# Recognition of the E9imm peptide by a helical minibinder

A phenylalanine on one of the target's helices marks this site, amid leucines, a serine and several acidic side chains. The target is the E9imm peptide from Micromonospora, and its partner is an 89-residue minibinder. Every structure and every effect on binding described here is computed, not measured.

Target sequence: MRRAISVPLARSEGGLPGKLTRDEAIRLVTLIMRLGYADHAELNDWLDRLERDLDYPDISELIFAVNPELTAVEVVDRAVAYRPAELPEAAPGG

Starting binder: PSPAVEYVARVIRSKIEAVKRATGSPEEIRFMIKRALSYIAYLLRKFGLDEEEIERALDEIEEASERGDFDEVVRLARKLLELVERLGQ

Computed backbone of the complex, before any changes:
């Protein structure tokens, strides 16, 4: 009898070459939200990966600190829309 | 005090209040605590504040939560807060 039913998702998503796609990022955020990491080190690696690939410096805040909770799709879409360096010049305020 | 220490301390205080006011099943409260601990641990690592004594305090909180001793979770979280605040002195 084969107990060949494995969880293929956990192997490949964090190890893909290059930058996470949007769909891969959504799956990774979903895993984080379900506490699917093995330990804090794996969580940290996944969060660091998301921050690098989505160019968002505090992705953990979107995942863990927003109320009401965001969906994984909302987390990723908010992160990719983030443009803090695009603020207008602060000529009036200095 | 360090802005990083002040931020983490604020997060810890916020999560203590959330646990104190939590309604729901013990399983829901344990999940809330596990999420909070994951976030706090991540912040501490990111800011270079993840010393051995701090990590031990996080483990103690998780162990109390697994036992369903949420009053002890709050007490241990206050001890964690004191340890973190000492790093900012």
């Amino acid at each position: 009898m084969r107990r060949a039913i494995s969880v293929p998702l956990a192997r490949s998503e964090g190890g893909l070459p290059g930058k996470l796609t949007r769909d891969e990022a959504i799956r990774l955020v979903t895993l984080i939200m379900r506490l699917g990491y093995a330990d804090h080190a794996e969580l940290n690696d996944w969060l660091d990966r998301l921050e690098r690939d989505l160019d968002y410096p505090d992705i953990s805040e979107l995942i863990f600190a927003v109320n009401p909770e965001l969906t994984a799709v909302e987390v990723v879409d908010r992160a990719v829309a983030y443009r803090p360096a695009e603020l207008p010049e602060a000529a009036p305020g200095g | 005090p360090s802005p990083a220490v002040e931020y983490v301390a604020r997060v810890i205080r916020s999560k203590i209040e959330a646990v104190k006011r939590a309604t729901g099943s013990p399983e829901e409260i344990r999940f809330m605590i596990k999420r909070a601990l994951s976030y706090i641990a991540y912040l501490l690592r990111k800011f270079g504040l993840d010393e051995e004594e701090i990590e031990r305090a996080l483990d103690e909180i998780e162990e109390a939560s697994e036992r369903g001793d949420f009053d002890e979770v709050v007490r241990l979280a206050r001890k964690l807060l004191e340890l973190v605040e000492r790093l900012g002195q």

At the outset, the binder's second helix lies across the site, with its Y39 against that phenylalanine, target F64. Each variant is made from, and compared with, the best design so far, called the template.

## L37Q and K46L

With L37Q and K46L, the binder is predicted to rank below the template. Binder L37 has no lasting contact with the target, whereas K46 forms a salt bridge with target E51, which leucine cannot do. The lost charge is a plausible cause, but the variant has no reliable pose and the edits cannot be separated.

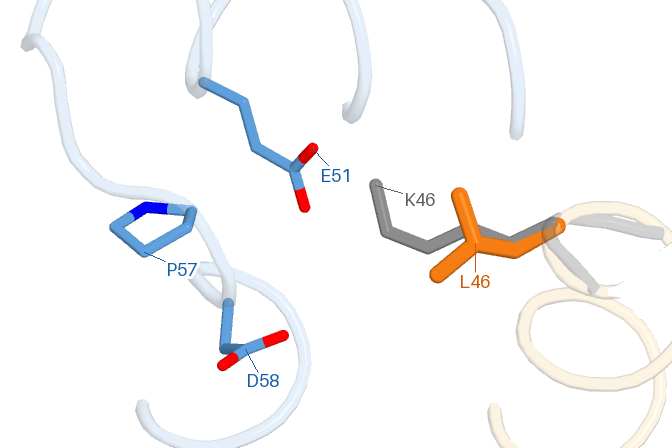
K46L laid onto the template's pose, with the old side chain gray, the new one orange and target E51, P57 and D58 blue. Throughout, dashed lines are the polar contacts of just the one model drawn; the text counts only contacts that most of the models share.

## Y39T

Predicted affinity decreases following Y39T. The binder's tyrosine rests on target S60, F64 and A65. Threonine is probably too short to cover that surface, although the variant cannot be placed with confidence.

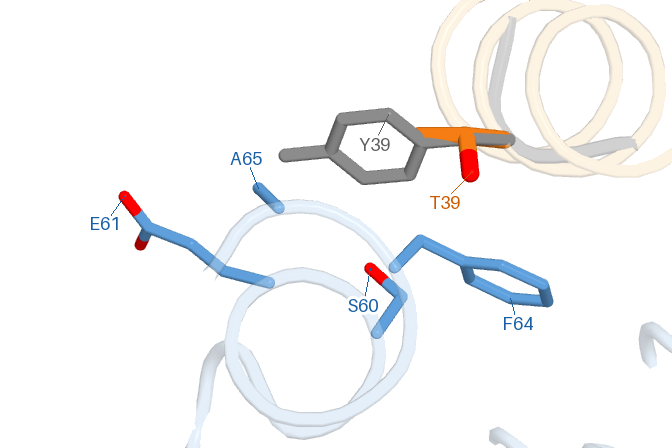
Y39T laid onto the template's pose, beside target S60, E61, F64 and A65.

## Y39W

In the Y39W variant, modelled recognition of the target is better. Tryptophan keeps the tyrosine's contacts, extends onto target E61 and forms a hydrogen bond with target S60. Its broader ring appears to cover this patch more fully. The variant becomes the template.

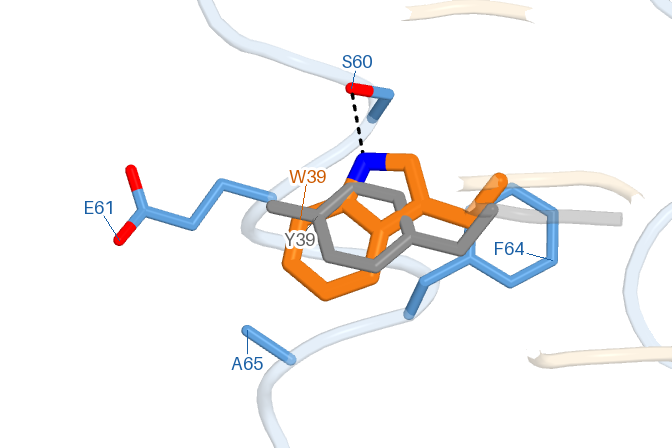
Y39W with target S60, E61, F64 and A65.

## Y42M

Y42M greatly weakens predicted affinity. Binder Y42 lies against target N44, L47 and S60 and hydrogen-bonds to E51. Flexible methionine offers neither the ring nor the hydroxyl, but without a dependable pose it is unclear which loss matters.

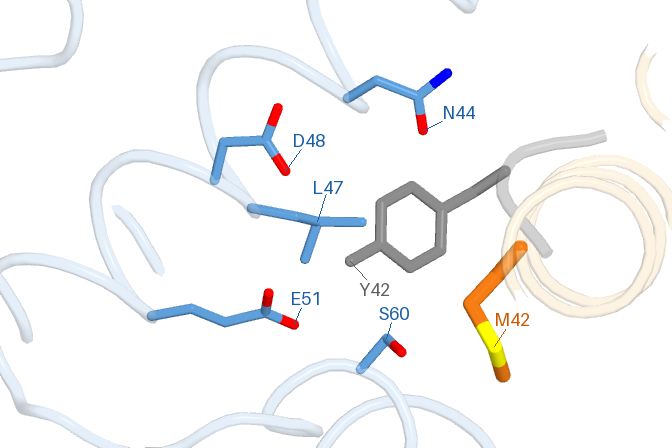
Y42M with target N44, L47, E51 and S60.

## Y7R and Y42I

Two edits are made together, Y7R and Y42I, and the computed outcome is a large improvement. On the binder's first helix, Y7 only grazes target E61, whereas R7 forms a salt bridge with it. Binder I42 gives up the tyrosine's contacts with target N44 and E51, keeps L47 and S60, and gains L43 and F64, a largely nonpolar setting that suits a branched hydrocarbon.

Elsewhere, binder W39 loses its hydrogen bond to target S60, and binder K46 exchanges target E51 for D58 and E61. Either edit, or both, may supply the gain, and both enter the template.

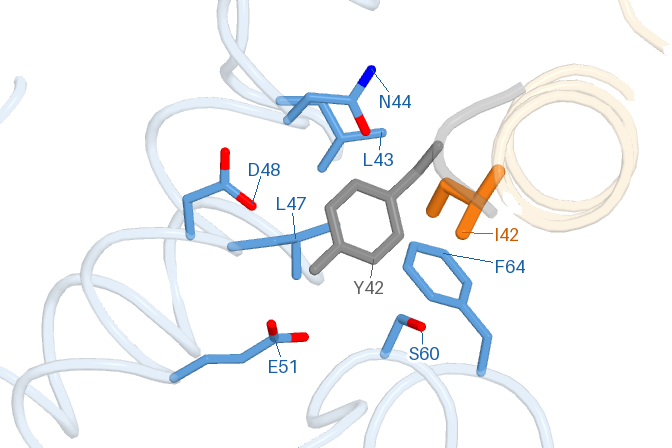
Y42I among target L43, N44, L47, E51, S60 and F64.

## K34Y and K46A

In the prediction, K34Y with K46A seems to hurt binding badly. Binder K34 leans on target L35, and binder K46 pairs with target D58 and E61. Alanine cannot keep those salt bridges, but no trustworthy pose emerges, and the tyrosine may contribute too.

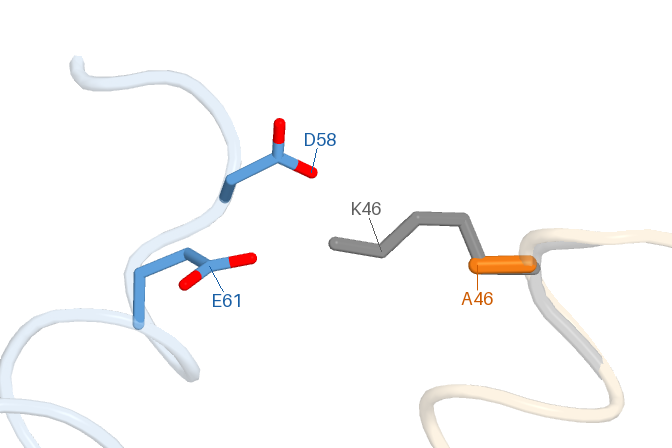
K46A laid onto the template's pose, near target D58 and E61.

## R7I

With R7I, the binder is expected to rank far below the template. The salt bridge to target E61 disappears, and isoleucine finds no stable partner. A new hydrogen bond from binder K34 to the backbone of target L35 does not compensate. This single edit suggests that the arginine's charge and reach matter in their own right.

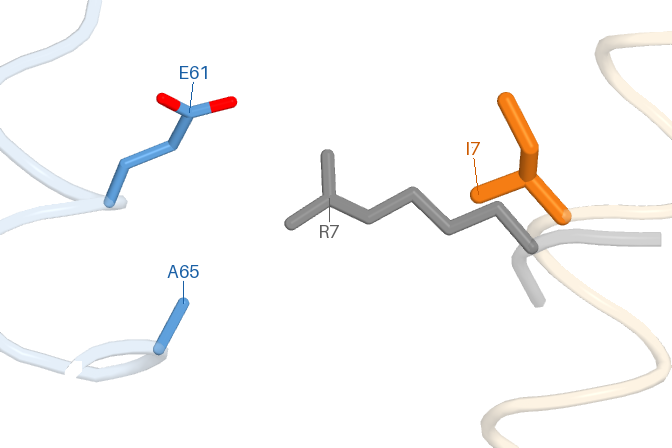
R7I with target E61 and A65.

## W39H

Computed affinity falls steeply following W39H. Histidine still meets target F64 and A65 but no longer covers S60 and E61. Together with the threonine and tyrosine results, this suggests that position 39 rewards a large aromatic surface.

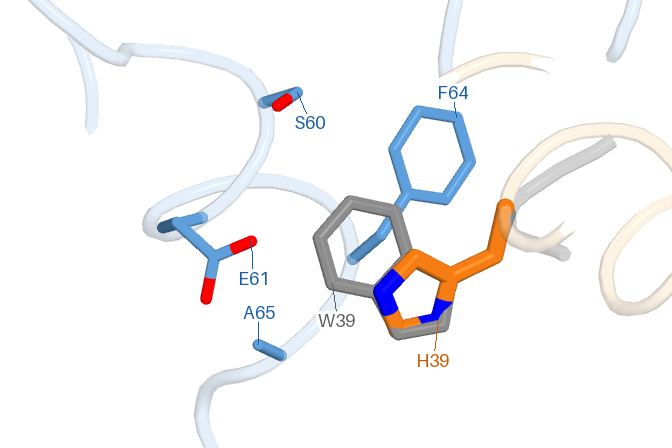
W39H with target S60, E61, F64 and A65.

## S38T and I42F

In the variant carrying S38T and I42F, predicted recognition is much poorer. Binder T38 keeps the serine's hydrogen bond to target Y37 and adds packing against L35, Y37 and F64. Binder F42 touches target L43, N44 and L47 but leaves S60 and F64.

The whole binder shifts. Its R7, W39 and R45 gain contacts, while its F31 and R35 part from target L35, and its A41 from target H40. Added bulk at one or both edited positions may displace the helix.

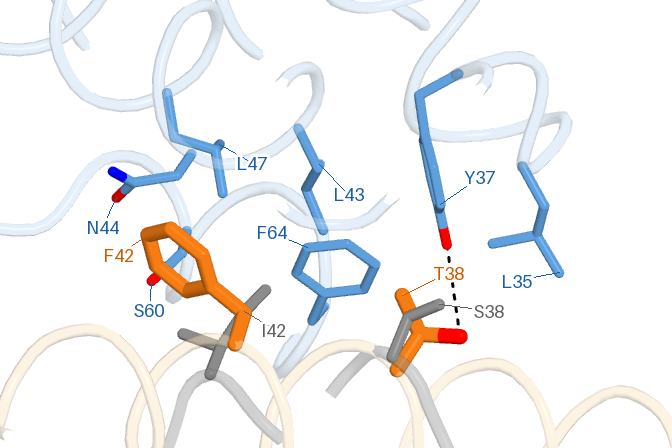
S38T and I42F with target L35, Y37, L43, N44, L47 and F64.

## F31Y and K34R

F31Y with K34R sharply weakens modelled affinity. Binder F31 lies against target R34 and L35. Tyrosine keeps L35 and hydrogen-bonds to the backbone of target M33, but loses target R34. At binder position 34, arginine touches target L35 as lysine does. The visible change is thus at position 31, though neither edit is isolated.

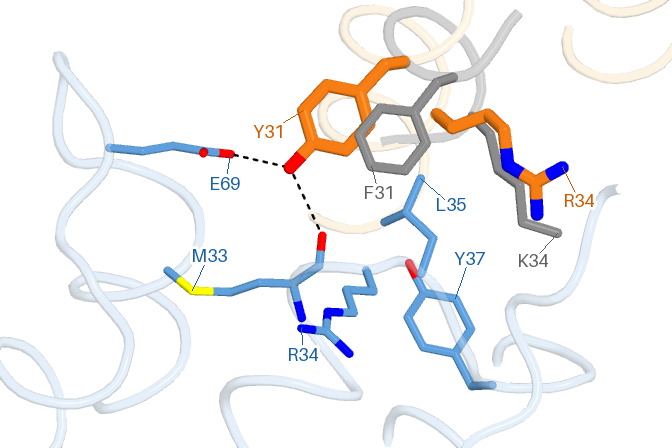
Binder edits F31Y and K34R with target M33, R34 and L35.

## R35K and I42D

The binder receives R35K and I42D, and the predicted outcome is a large decline. Binder R35 rests on target L35 and F64, hydrogen-bonds to the backbone of I63 and pairs with E69. Lysine may be unable to reproduce that network, while aspartate would bring a charge into the nonpolar surroundings of I42. Both readings are tentative, since the pose is uncertain.

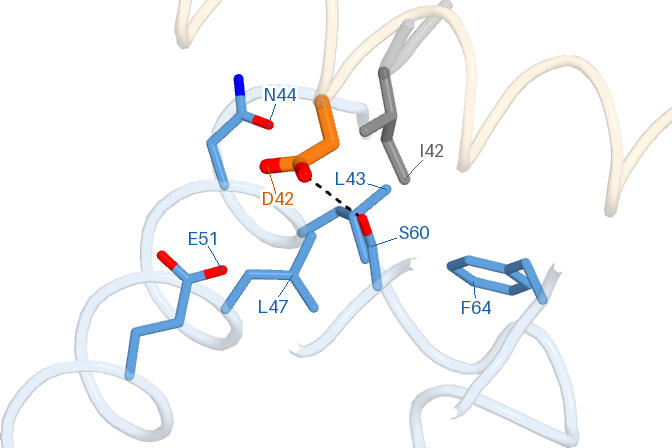
I42D with target L43, L47, S60 and F64.

## F31R

As modelled, F31R seems to hurt binding severely. Arginine gains a hydrogen bond to the backbone of target M33 and a salt bridge with E69, but abandons the packing against target R34 and L35. The polar links appear a poor exchange for the ring's fit.

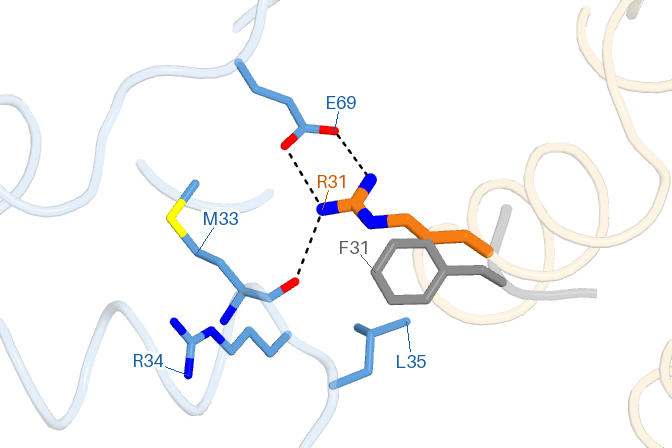
F31R with target M33, R34, L35 and E69.

## F31W

With F31W, the binder is predicted to rank below the template. Tryptophan retains target L35 but loses target R34, as tyrosine and arginine also do. Phenylalanine may have the shape best suited to touching both.

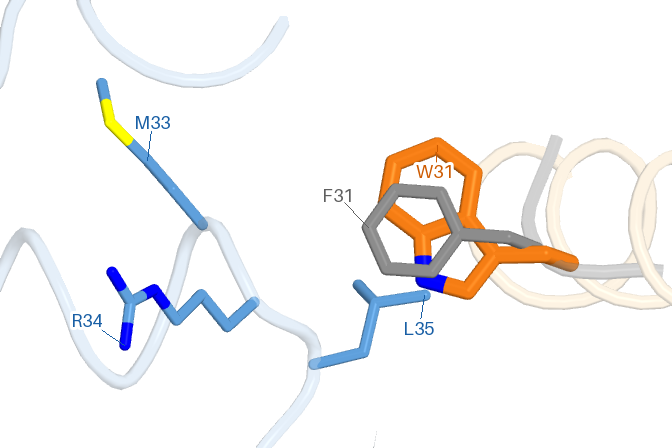
F31W with target M33, R34 and L35.

## R35K and S38M

Expected affinity drops markedly following R35K and S38M. Lysine again puts the network of binder R35 at risk, and methionine replaces the hydroxyl that bonds to target Y37 with a long side chain. No convincing pose is available to apportion the loss.

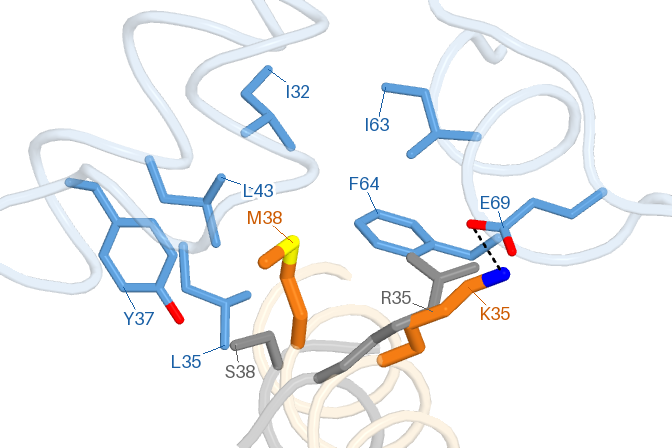
R35K and S38M with target L35, Y37, I63, F64 and E69.

## S38T and L43Q

In the variant with S38T and L43Q, computed recognition is far poorer. Binder T38 again keeps its bond to target Y37 and presses against L35, Y37 and F64. Binder position 43 merely trades a glancing contact with target E61 for one with S60. These contacts do not explain the decline.

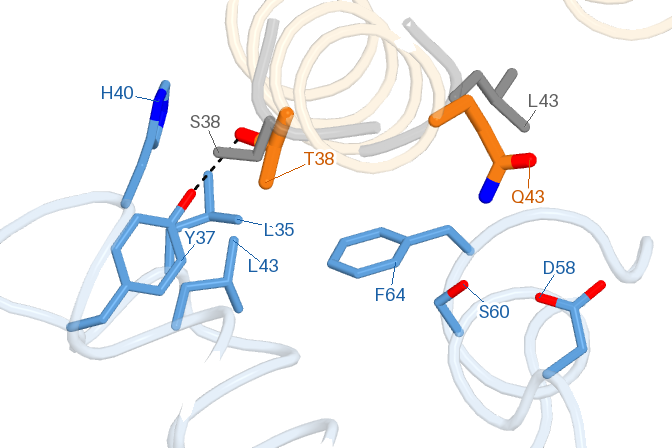
Binder edits S38T and L43Q with target L35, Y37, S60 and F64.

## S38G and E82R

S38G with E82R improves predicted affinity. Glycine gives up the hydrogen bond to target Y37 and only brushes Y37, H40 and L43, while binder K34 gains a hydrogen bond to the backbone of target L35. Position 82, on the binder's fourth helix, has no persistent target contact before or after. Glycine may let the helix settle, or the added positive charge may suit the acidic target from a distance. Both edits are kept.

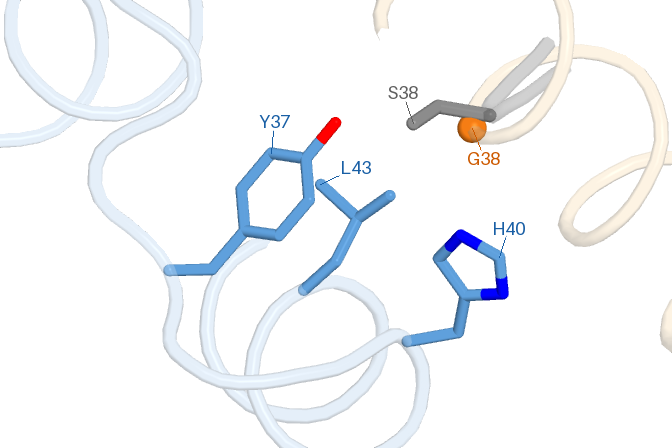
S38G with target Y37, H40 and L43.

## The final design and the preferences of the site

The best design carries Y7R, S38G, Y39W, Y42I and E82R. It is predicted to bind far better than the starting binder, with a confidently modelled interface.

Final binder: PSPAVERVARVIRSKIEAVKRATGSPEEIRFMIKRALGWIAILLRKFGLDEEEIERALDEIEEASERGDFDEVVRLARKLLRLVERLGQ

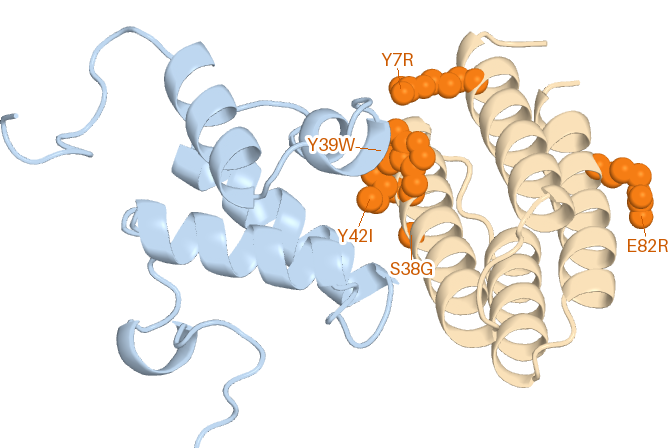
The final complex, with the target pale blue, the binder pale orange and side chains that differ from the start as orange spheres.

The predictions favor a nonpolar stripe along the binder's second helix: phenylalanine at 31 against target R34 and L35, tryptophan at 39 across target S60, E61, F64 and A65, and isoleucine at 42 against target L43, L47 and F64. Basic side chains surround it, with binder R7 pairing with target E61, R35 with E69, R45 with D48, and K46 with D58 and E61. Binder K34 holds the target's loop at L35. Single edits support the choices at 7, 31 and 39, while the rest depend on paired edits or contacts alone.

The predictions disfavor smaller side chains at 39, the tested replacements for F31, methionine at 42 and isoleucine in place of R7. Less directly, they argue against anything larger than serine at 38, phenylalanine or aspartate at 42, lysine at 35 and an uncharged residue at 46.